# Computed effects of point mutations in a minibinder against a DUF2799 domain protein

The most distinctive feature of this site is a tryptophan followed directly by a tyrosine, at the end of a helix where the chain turns into a loop. Both aromatic side chains are available to a binder. They belong to a DUF2799 domain-containing protein from Limnobaculum, the target here. The binder is an 83-residue minibinder with three helices.

Target sequence: MKHMIAILCTLLFISGCSSSPDGILDSSDNSGLPSKWFEIGHYEAITGNGVKDNMVLSEWYGEAEINRTAYLQGFAKGQDELCQPEKIADMARTNQEFPASCNSTPNAEQLKDSWQQLIEK

Starting design: SPEDEELERFLYVLQIVQLIFVYLILEAKKKDKKLAKKYKKEYKKTQRIFLKIFIKNFGNHKNSNLILKLIIEDMILVDEFLN

Predicted structure:
Amino acid sequence: MKHMIAILCTLLFISGCSSSPDGILDSSDNSGLPSKWFEIGHYEAITGNGVKDNMVLSEWYGEAEINRTAYLQGFAKGQDELCQPEKIADMARTNQEFPASCNSTPNAEQLKDSWQQLIEK
Amino acid sequence: SPEDEELERFLYVLQIVQLIFVYLILEAKKKDKKLAKKYKKEYKKTQRIFLKIFIKNFGNHKNSNLILKLIIEDMILVDEFLN
Repeated sequence: MKHMIAILCTLLFISGCSSSPDGILDSSDNSGLPSKWFEIGHYEAITGNGVKDNMVLSEWYGEAEINRTAYLQGFAKGQDELCQPEKIADMARTNQEFPASCNSTPNAEQLKDSWQQLIEK
Repeated sequence: SPEDEELERFLYVLQIVQLIFVYLILEAKKKDKKLAKKYKKEYKKTQRIFLKIFIKNFGNHKNSNLILKLIIEDMILVDEFLN
């Protein structure tokens, strides 16, 4: 029941955004907003996927032109958000695999060692 | 406008599909962890498909960057809920 309420609230936020006040929608002329490739990179890193080359990105998302710089910037943001000791420990406690996106972080070895100590067999 | 109506339909379908996957994954977790893992895999593929459709059909929408950001934040919250 508590989990269903949380999902409904999330869904209502998406629906409310479609019918949200004009101020939010009027202010989004895309000036100052990150590239779509930044958002894709962020998504892929925070969901635990490794960096993809441009050919794979083009095939996966159906877009021939890739903003590689924006993708890598968004990917780095997702790494910063996911590849934290507390987040990795929680993943280990729920028997999740170590996220591939964290393999290229400076603290990857410490994170993987912590994950391995906590993972349940 | 017709573009806004199509976008609202897309968001509605996304929400319904997310709800169906949440239901399937939570029910599978009760009795068959292999099935739950399979449904989580299919859900991740479905998230990518929604992102692909959005970029292709709504990438030039005046609010596309904001809406894409909100879609991704929603997907992350659903993923956290399912863990």

Each effect reported below rests on how a structure prediction model scored the interface. The structures are computed too, and nothing was measured, so real binding remains unknown.

In the starting model, binder helix 2 covered the aromatic pair, with R48 and K52 against target W60 and L51 and I55 against target Y61. Helix 3 ran along target K36, E39 and Y43, while helix 1 met target I7, L11 and I14. Each candidate below was compared with the working design, meaning the best design up to that point.

## 1. Candidate K69E

The mutation K69E, on binder helix 3, ranked lower than the starting design. K69 had rested against target E39, placing a positive side chain beside a negative one. The model found no settled position for E69. The likely reason is charge: glutamate brings a second negative group towards E39, where lysine had offered an opposite one. The working design kept K69.

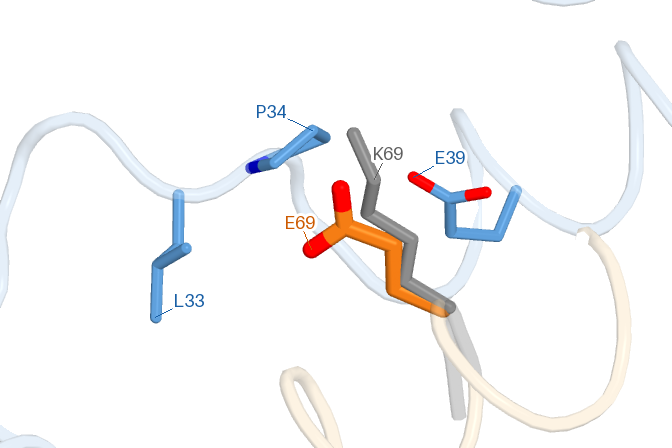
Close-up of K69E, with the old side chain in gray, the new one in orange and target residues L33, P34 and E39 in blue. The close-ups each come from a single predicted structure, whose polar contacts are dashed; the description keeps to bonds found in a majority of the models.

## 2. Candidate L68F

L68F, one position earlier on helix 3, was strongly favored by the calculation. L68 had touched target K36 and E39. F68 kept both contacts and added target I40, while the modelled pose moved. Elsewhere, binder I55 lost its contact with I40 and binder I72 lost its contact with E39. The larger aromatic side chain probably filled more of the space beside I40, which would suit a nonpolar neighbor. L68F was carried forward into the working design.

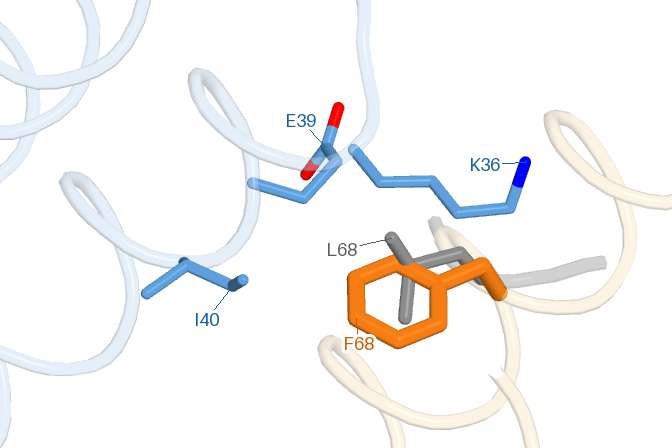
Close-up of L68F, with target residues K36, E39 and I40 drawn.

## 3. Candidate I55L

I55L, on helix 2, left the predicted affinity essentially unchanged. I55 had lain against target Y61. L55 kept that contact and also reached target K36 and E63 in a shifted pose. The two side chains are equally nonpolar and alike in size, which may be why the exchange mattered so little, even with extra contacts. I55 stayed in the working design.

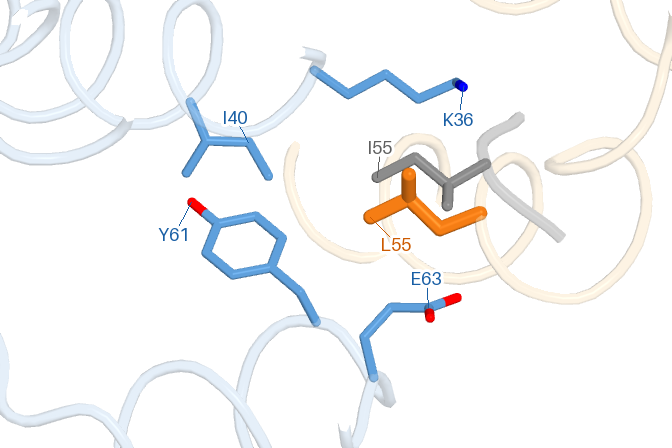
Close-up of I55L, with target residues K36, I40, Y61 and E63 drawn.

## 4. Candidate S64F

With S64F, at the start of helix 3, the binder was predicted to bind much worse. S64 had formed a hydrogen bond with target K36. F64 only lay against K36, and the neighboring binder residue N65 lost its own hydrogen bond to the same lysine. The pose shifted, and binder I55 gained a contact with target E63. Phenylalanine cannot hydrogen bond through its side chain, so the charged lysine probably lost polar partners that a nonpolar ring could not replace. S64 was retained.

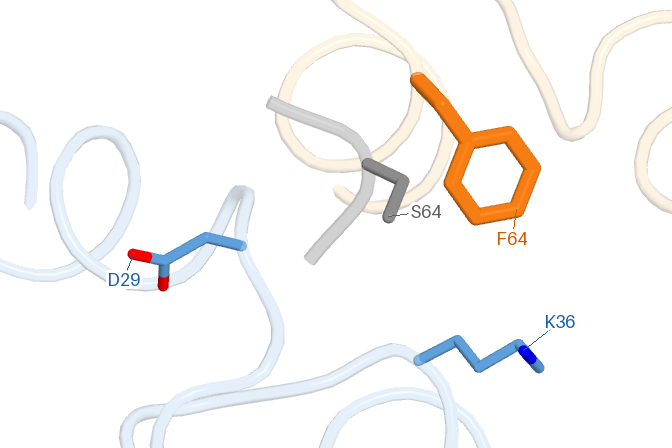
Close-up of S64F, with target residues D29 and K36 drawn.

## 5. Candidate D79H

D79H, near the end of helix 3, ranked higher than the working design, by a plain margin. D79 had only skimmed target Y43 and T47, whereas H79 made a firm contact with T47. As the pose shifted, binder K44 gained hydrogen bonds to the backbone of target T47 and to target N49, and binder R48 came to rest against target Y61. Histidine's larger side chain may explain the firmer local contact, but its share of the gain cannot be separated from that of the new helix 2 contacts. D79H joined L68F in the working design.

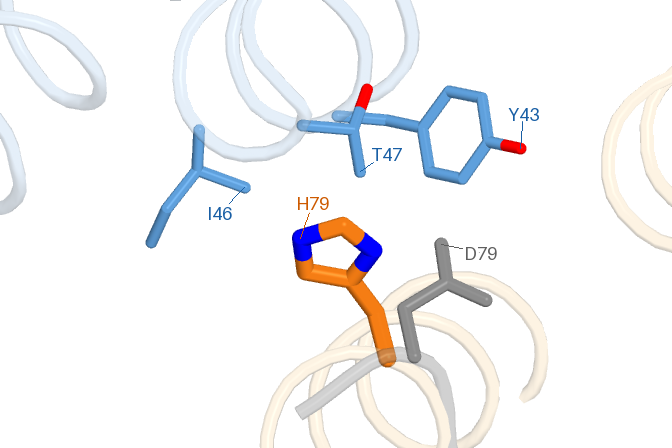
Close-up of D79H, with target residues Y43, I46 and T47 drawn.

## 6. Candidate I76H

I76H, on helix 3, was disfavored by the calculation. I76 had sat among target H42, Y43 and I46, and H76 kept only the last two. On helix 2, K44 lost both of its hydrogen bonds, to the T47 backbone and to N49, and Q47 no longer lay against target Y43. A new contact between binder I55 and target E63 did not make up for this. Histidine is more polar than isoleucine, which probably suited it less to a place beside I46 and the ring of Y43. The working design kept I76.

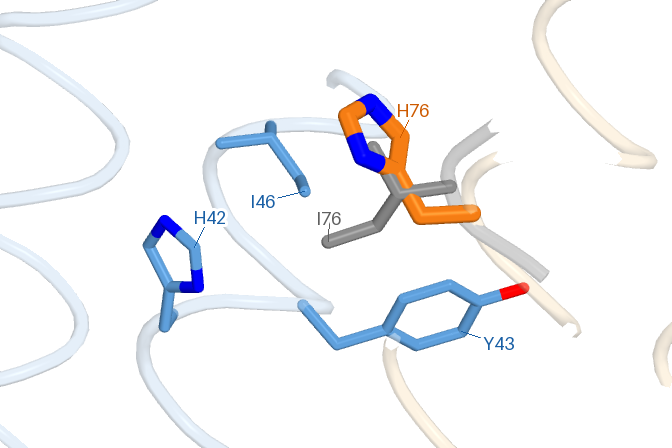
Close-up of I76H, with target residues H42, Y43 and I46 drawn.

## 7. Candidate E8M

E8M, near the start of helix 1, was expected to be a much weaker binder. E8 had come only marginally close to target S19, while M8 lay against target C17. The pose shifted, and K44 lost its hydrogen bonds to the T47 backbone and N49, as Q47 did its contact with Y43. In return, the backbone of binder G59 bonded to target K36, and binder N65 touched target N30. The new local contact gives no reason for so large a drop. The losses on helix 2 accompanied it, but do not prove its cause. E8 was kept.

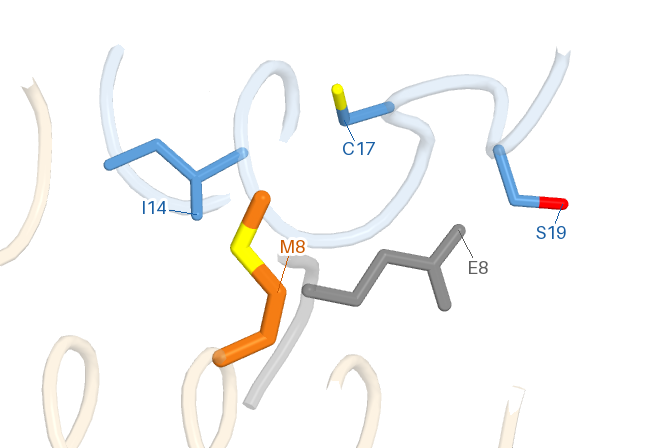
Close-up of E8M, with target residues I14, C17 and S19 drawn.

## 8. Candidate S64Y

S64Y returned to the start of helix 3, and its predicted affinity fell sharply. The hydrogen bond from S64 to target K36 gave way to simple contact between Y64 and that lysine. N65 lost its bond to K36 as well, and R48 lost its bond to the backbone of target W60. New contacts joined I55 to target E63 and K62 to target D26. Tyrosine does carry a hydroxyl group, yet no bond to K36 was modelled, so bulk at this position is the likelier problem. S64 remained in place.

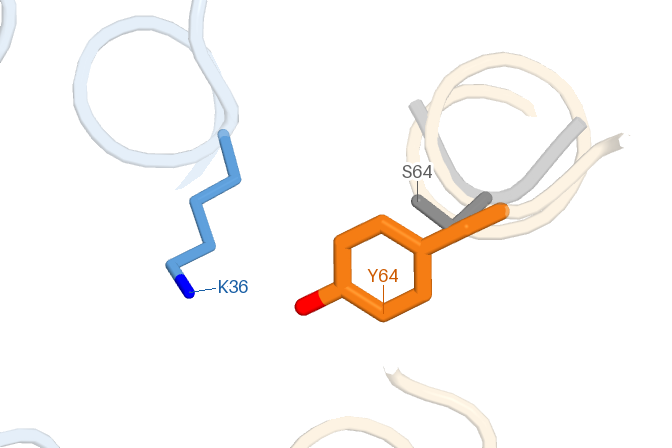
Close-up of S64Y, with target residue K36 drawn.

## 9. Candidate I55L, with H79 present

Tried again now that the working design contained H79, I55L once more ranked level with it. L55 held target Y61 and added K36 and E63, just as before. The pose shifted, binder L70 gained a contact with target F13, and binder D74 lost one with target L11. The match in size and polarity again offers a simple explanation for the neutral result. I55 stayed.

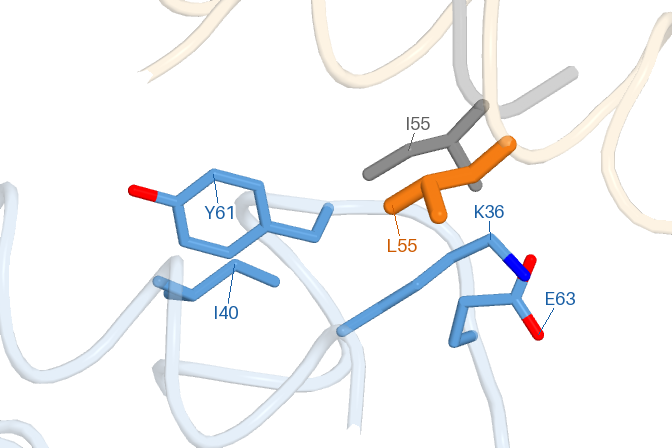
Close-up of I55L, with target residues K36, I40, Y61 and E63 drawn.

## 10. Candidate L19S

L19S, on helix 1, made no real difference to predicted binding. L19 had lain against target L8, and the shorter, polar S19 made no lasting contact with the target. Losing a nonpolar contact would ordinarily be expected to cost something. Here it did not, which suggests that L19 contributed little to the predicted interface. The working design was not altered.

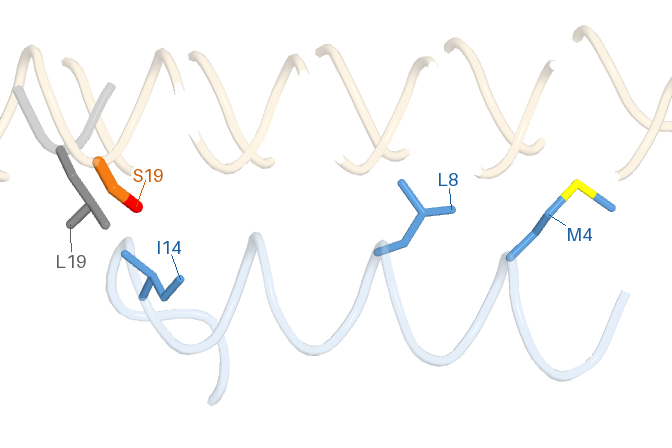
Close-up of L19S, with target residues M4, L8 and I14 drawn.

## 11. Candidate Y23K

Y23K, further along helix 1, was neither favored nor disfavored by the calculation. Neither Y23 nor K23 made a steady contact with the target, and no other contact changed. A position this far from the target would be expected to tolerate even a change from an aromatic to a charged side chain. Y23 was kept.

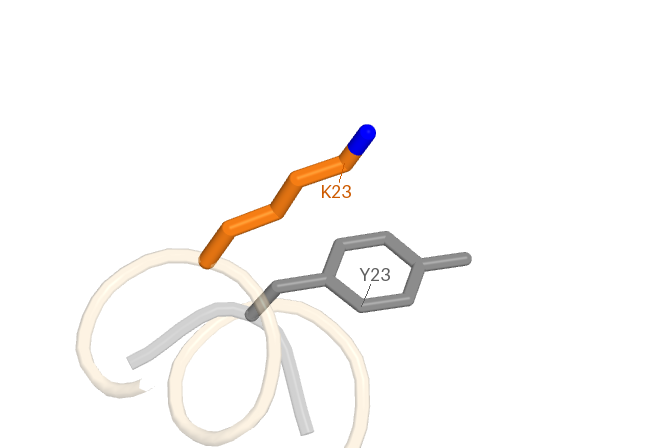
Close-up of Y23K, where no target residue is close enough to be drawn.

## 12. Candidate F68L

F68L restored the original leucine on helix 3, now alongside H79, and ranked far lower than the working design. F68 had touched target K36, E39 and I40, and L68 held only K36. S64 and N65 both lost their hydrogen bonds to K36, and R48 lost its contact with target Y61. The one gain was binder L66 against target L33. Leucine's smaller side chain probably left the surface around E39 and I40 less well covered. F68 stayed in the working design.

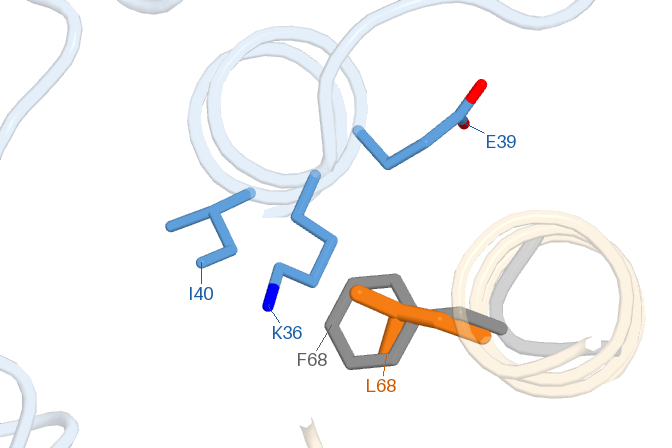
Close-up of F68L, with target residues K36, E39 and I40 drawn.

## 13. Candidate D74S

D74S, in the middle of helix 3, came out level with the working design. D74 had rested against target T10 and L11, while S74 made no steady contact. K44 also lost its hydrogen bond to target N49, and binder Q15 gained a contact with target L8. Because target T10 and L11 carry no charge, the aspartate probably had no strong partner to lose. D74 was retained.

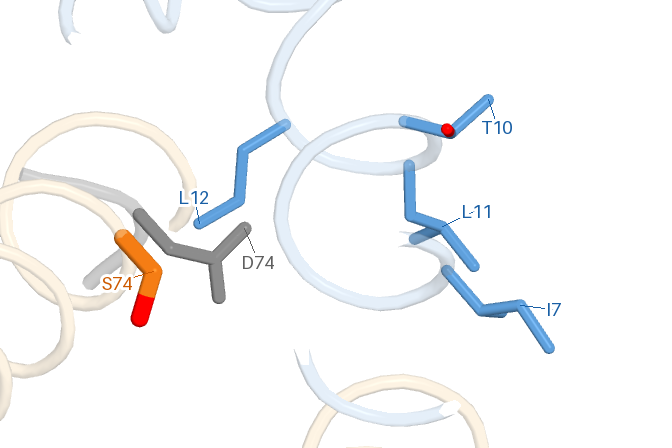
Close-up of D74S, with target residues I7, T10, L11 and L12 drawn.

## 14. Candidate I67H

I67H, on helix 3, was predicted to bind worse. I67 had made no steady contact with the target, whereas H67 lay against target F13. The pose shifted and K44 lost both its hydrogen bonds, to the T47 backbone and to N49, while Q47 lost its contact with Y43. The backbone of G59 gained a bond to K36, and L66 a contact with L33. A new contact at the mutated position therefore did not bring a gain, and the contacts do not show why the rest of the interface changed. I67 was kept.

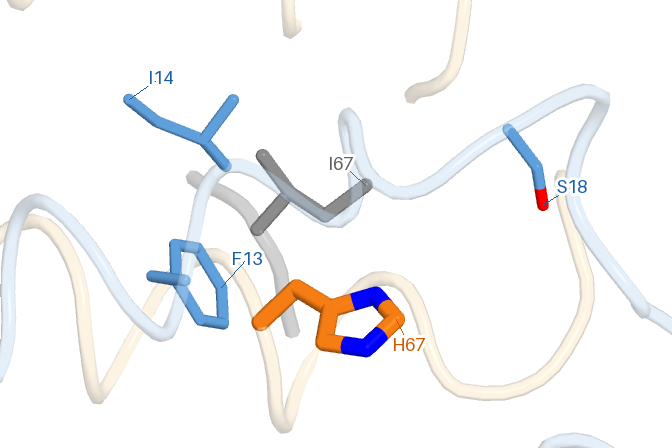
Close-up of I67H, with target residues F13, I14 and S18 drawn.

## 15. Candidate L14Y

For L14Y, on helix 1, predicted affinity held steady. L14 had only grazed target L11, and Y14 made no lasting contact. K44 lost its bond to N49 and Q47 its contact with Y43, again without a visible cost. With so little contact at the outset, there was probably little to lose. The working design kept L14.

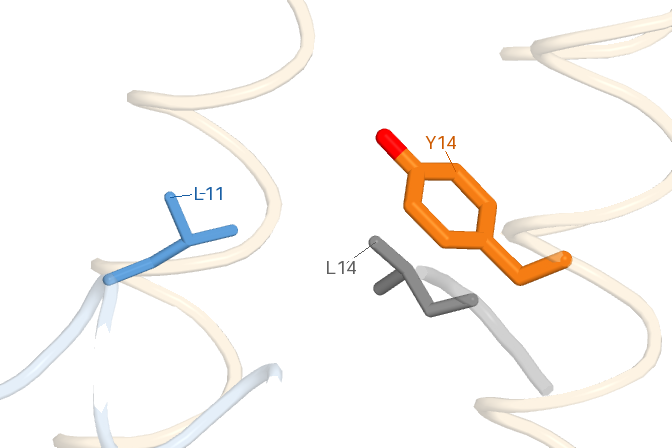
Close-up of L14Y, with target residue L11 drawn.

## 16. Candidate L11F

L11F, also on helix 1, ranked on a par with the working design. Both L11 and F11 lay against target I14. R48 lost its hydrogen bond to the backbone of W60, with no apparent penalty. Both side chains are nonpolar, so either probably suits I14, and the aromatic ring reached no additional target residue. L11 was retained.

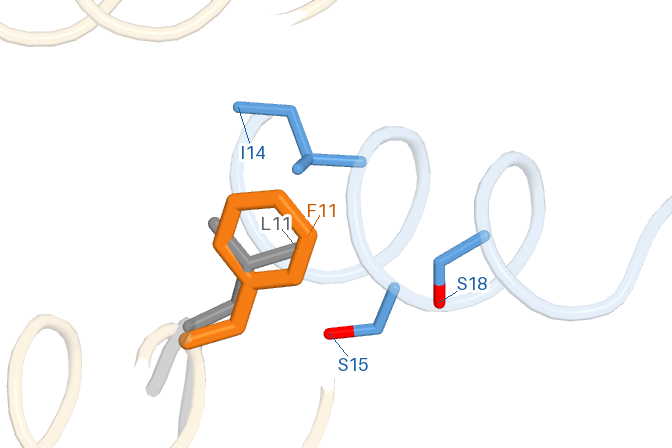
Close-up of L11F, with target residues I14, S15 and S18 drawn.

## 17. Candidate K52F

K52F, on helix 2, was expected to bind about as strongly as the working design. K52 had bonded to the backbone of target E59 and lain against target Y61 and G62. F52 kept the contacts with Y61 and G62 but lost the bond. In the shifted pose, binder K56 bonded to the backbone of G62 and touched that residue. This new bond may have offset the lost one. K52 stayed.

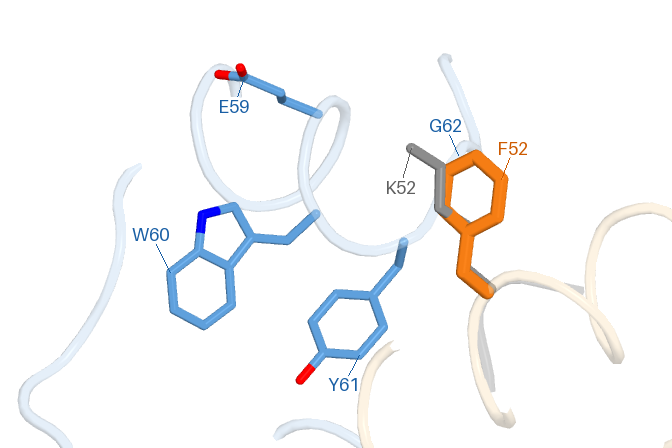
Close-up of K52F, with target residues E59, W60, Y61 and G62 drawn.

## 18. Candidate F68Y

F68Y, on helix 3, was strongly disfavored by the calculation. Y68 touched the same three target residues as F68: K36, E39 and I40. Elsewhere, R48 lost its bond to the W60 backbone and its contact with Y61, while I55 gained E63. Tyrosine adds a polar hydroxyl to an otherwise similar ring, and that group may have fitted poorly here, though the local contacts alone do not explain so large a drop. F68 was kept.

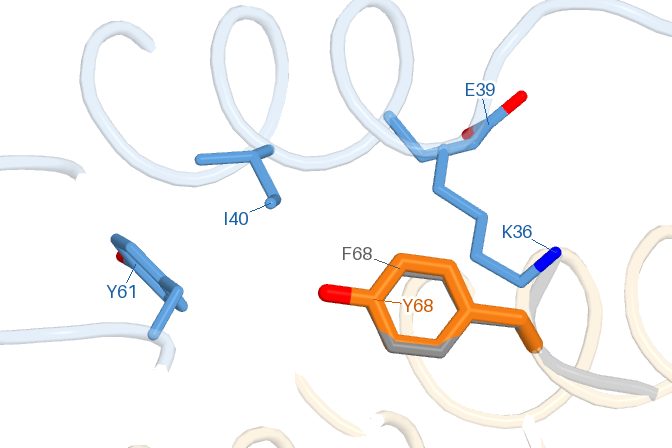
Close-up of F68Y, with target residues K36, E39, I40 and Y61 drawn.

## Overall best design

The best design carried two mutations, L68F and D79H, and ranked far higher than the starting design. Its interface was modelled with confidence.

Final design: SPEDEELERFLYVLQIVQLIFVYLILEAKKKDKKLAKKYKKEYKKTQRIFLKIFIKNFGNHKNSNLIFKLIIEDMILVHEFLN

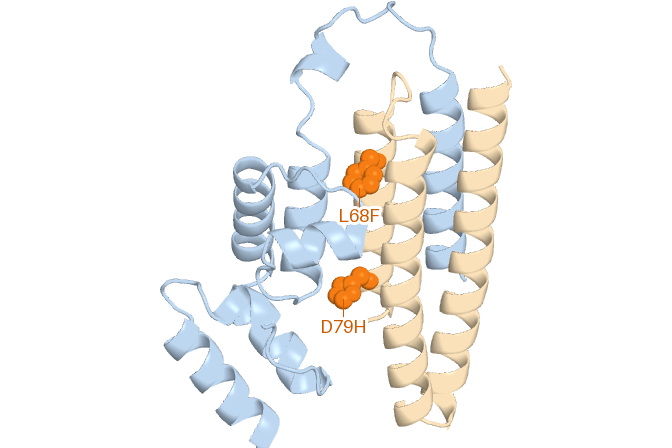
The whole final complex, with the target in pale blue, the binder in pale orange and the side chains that differ from the start shown as orange spheres.

## What this target wants from a binder

The predictions favored a nonpolar aromatic side chain at binder position 68, beside target K36, E39 and I40. Phenylalanine ranked far above leucine in two backgrounds, and far above tyrosine in the one tested. Next to it, target K36 called for small, polar partners. S64 and N65 both bonded to it, and either aromatic residue at position 64 removed both bonds and brought a large predicted loss.

Charge mattered at position 69, where lysine suited target E39 and glutamate did not. Position 76 favored nonpolar isoleucine over histidine beside target Y43 and I46. At position 79, histidine ranked above aspartate, though the contacts gained on helix 2 may have contributed.

On helix 2, the bond from K44 to the T47 backbone was lost in three candidates, I76H, E8M and I67H, and all three ranked lower. That makes it worth preserving, though its own effect was never isolated. The K44 bond to N49 was also lost in two neutral candidates, so it appears less critical.

Several positions tolerated the changes tried: 11, 14, 19, 23, 52, 55 and 74. Positions 8 and 67 did not, even though each mutation created a new target contact. The predictions therefore advise against bulky aromatics at position 64, a negative charge at 69, and judging a mutation only by the contact it adds.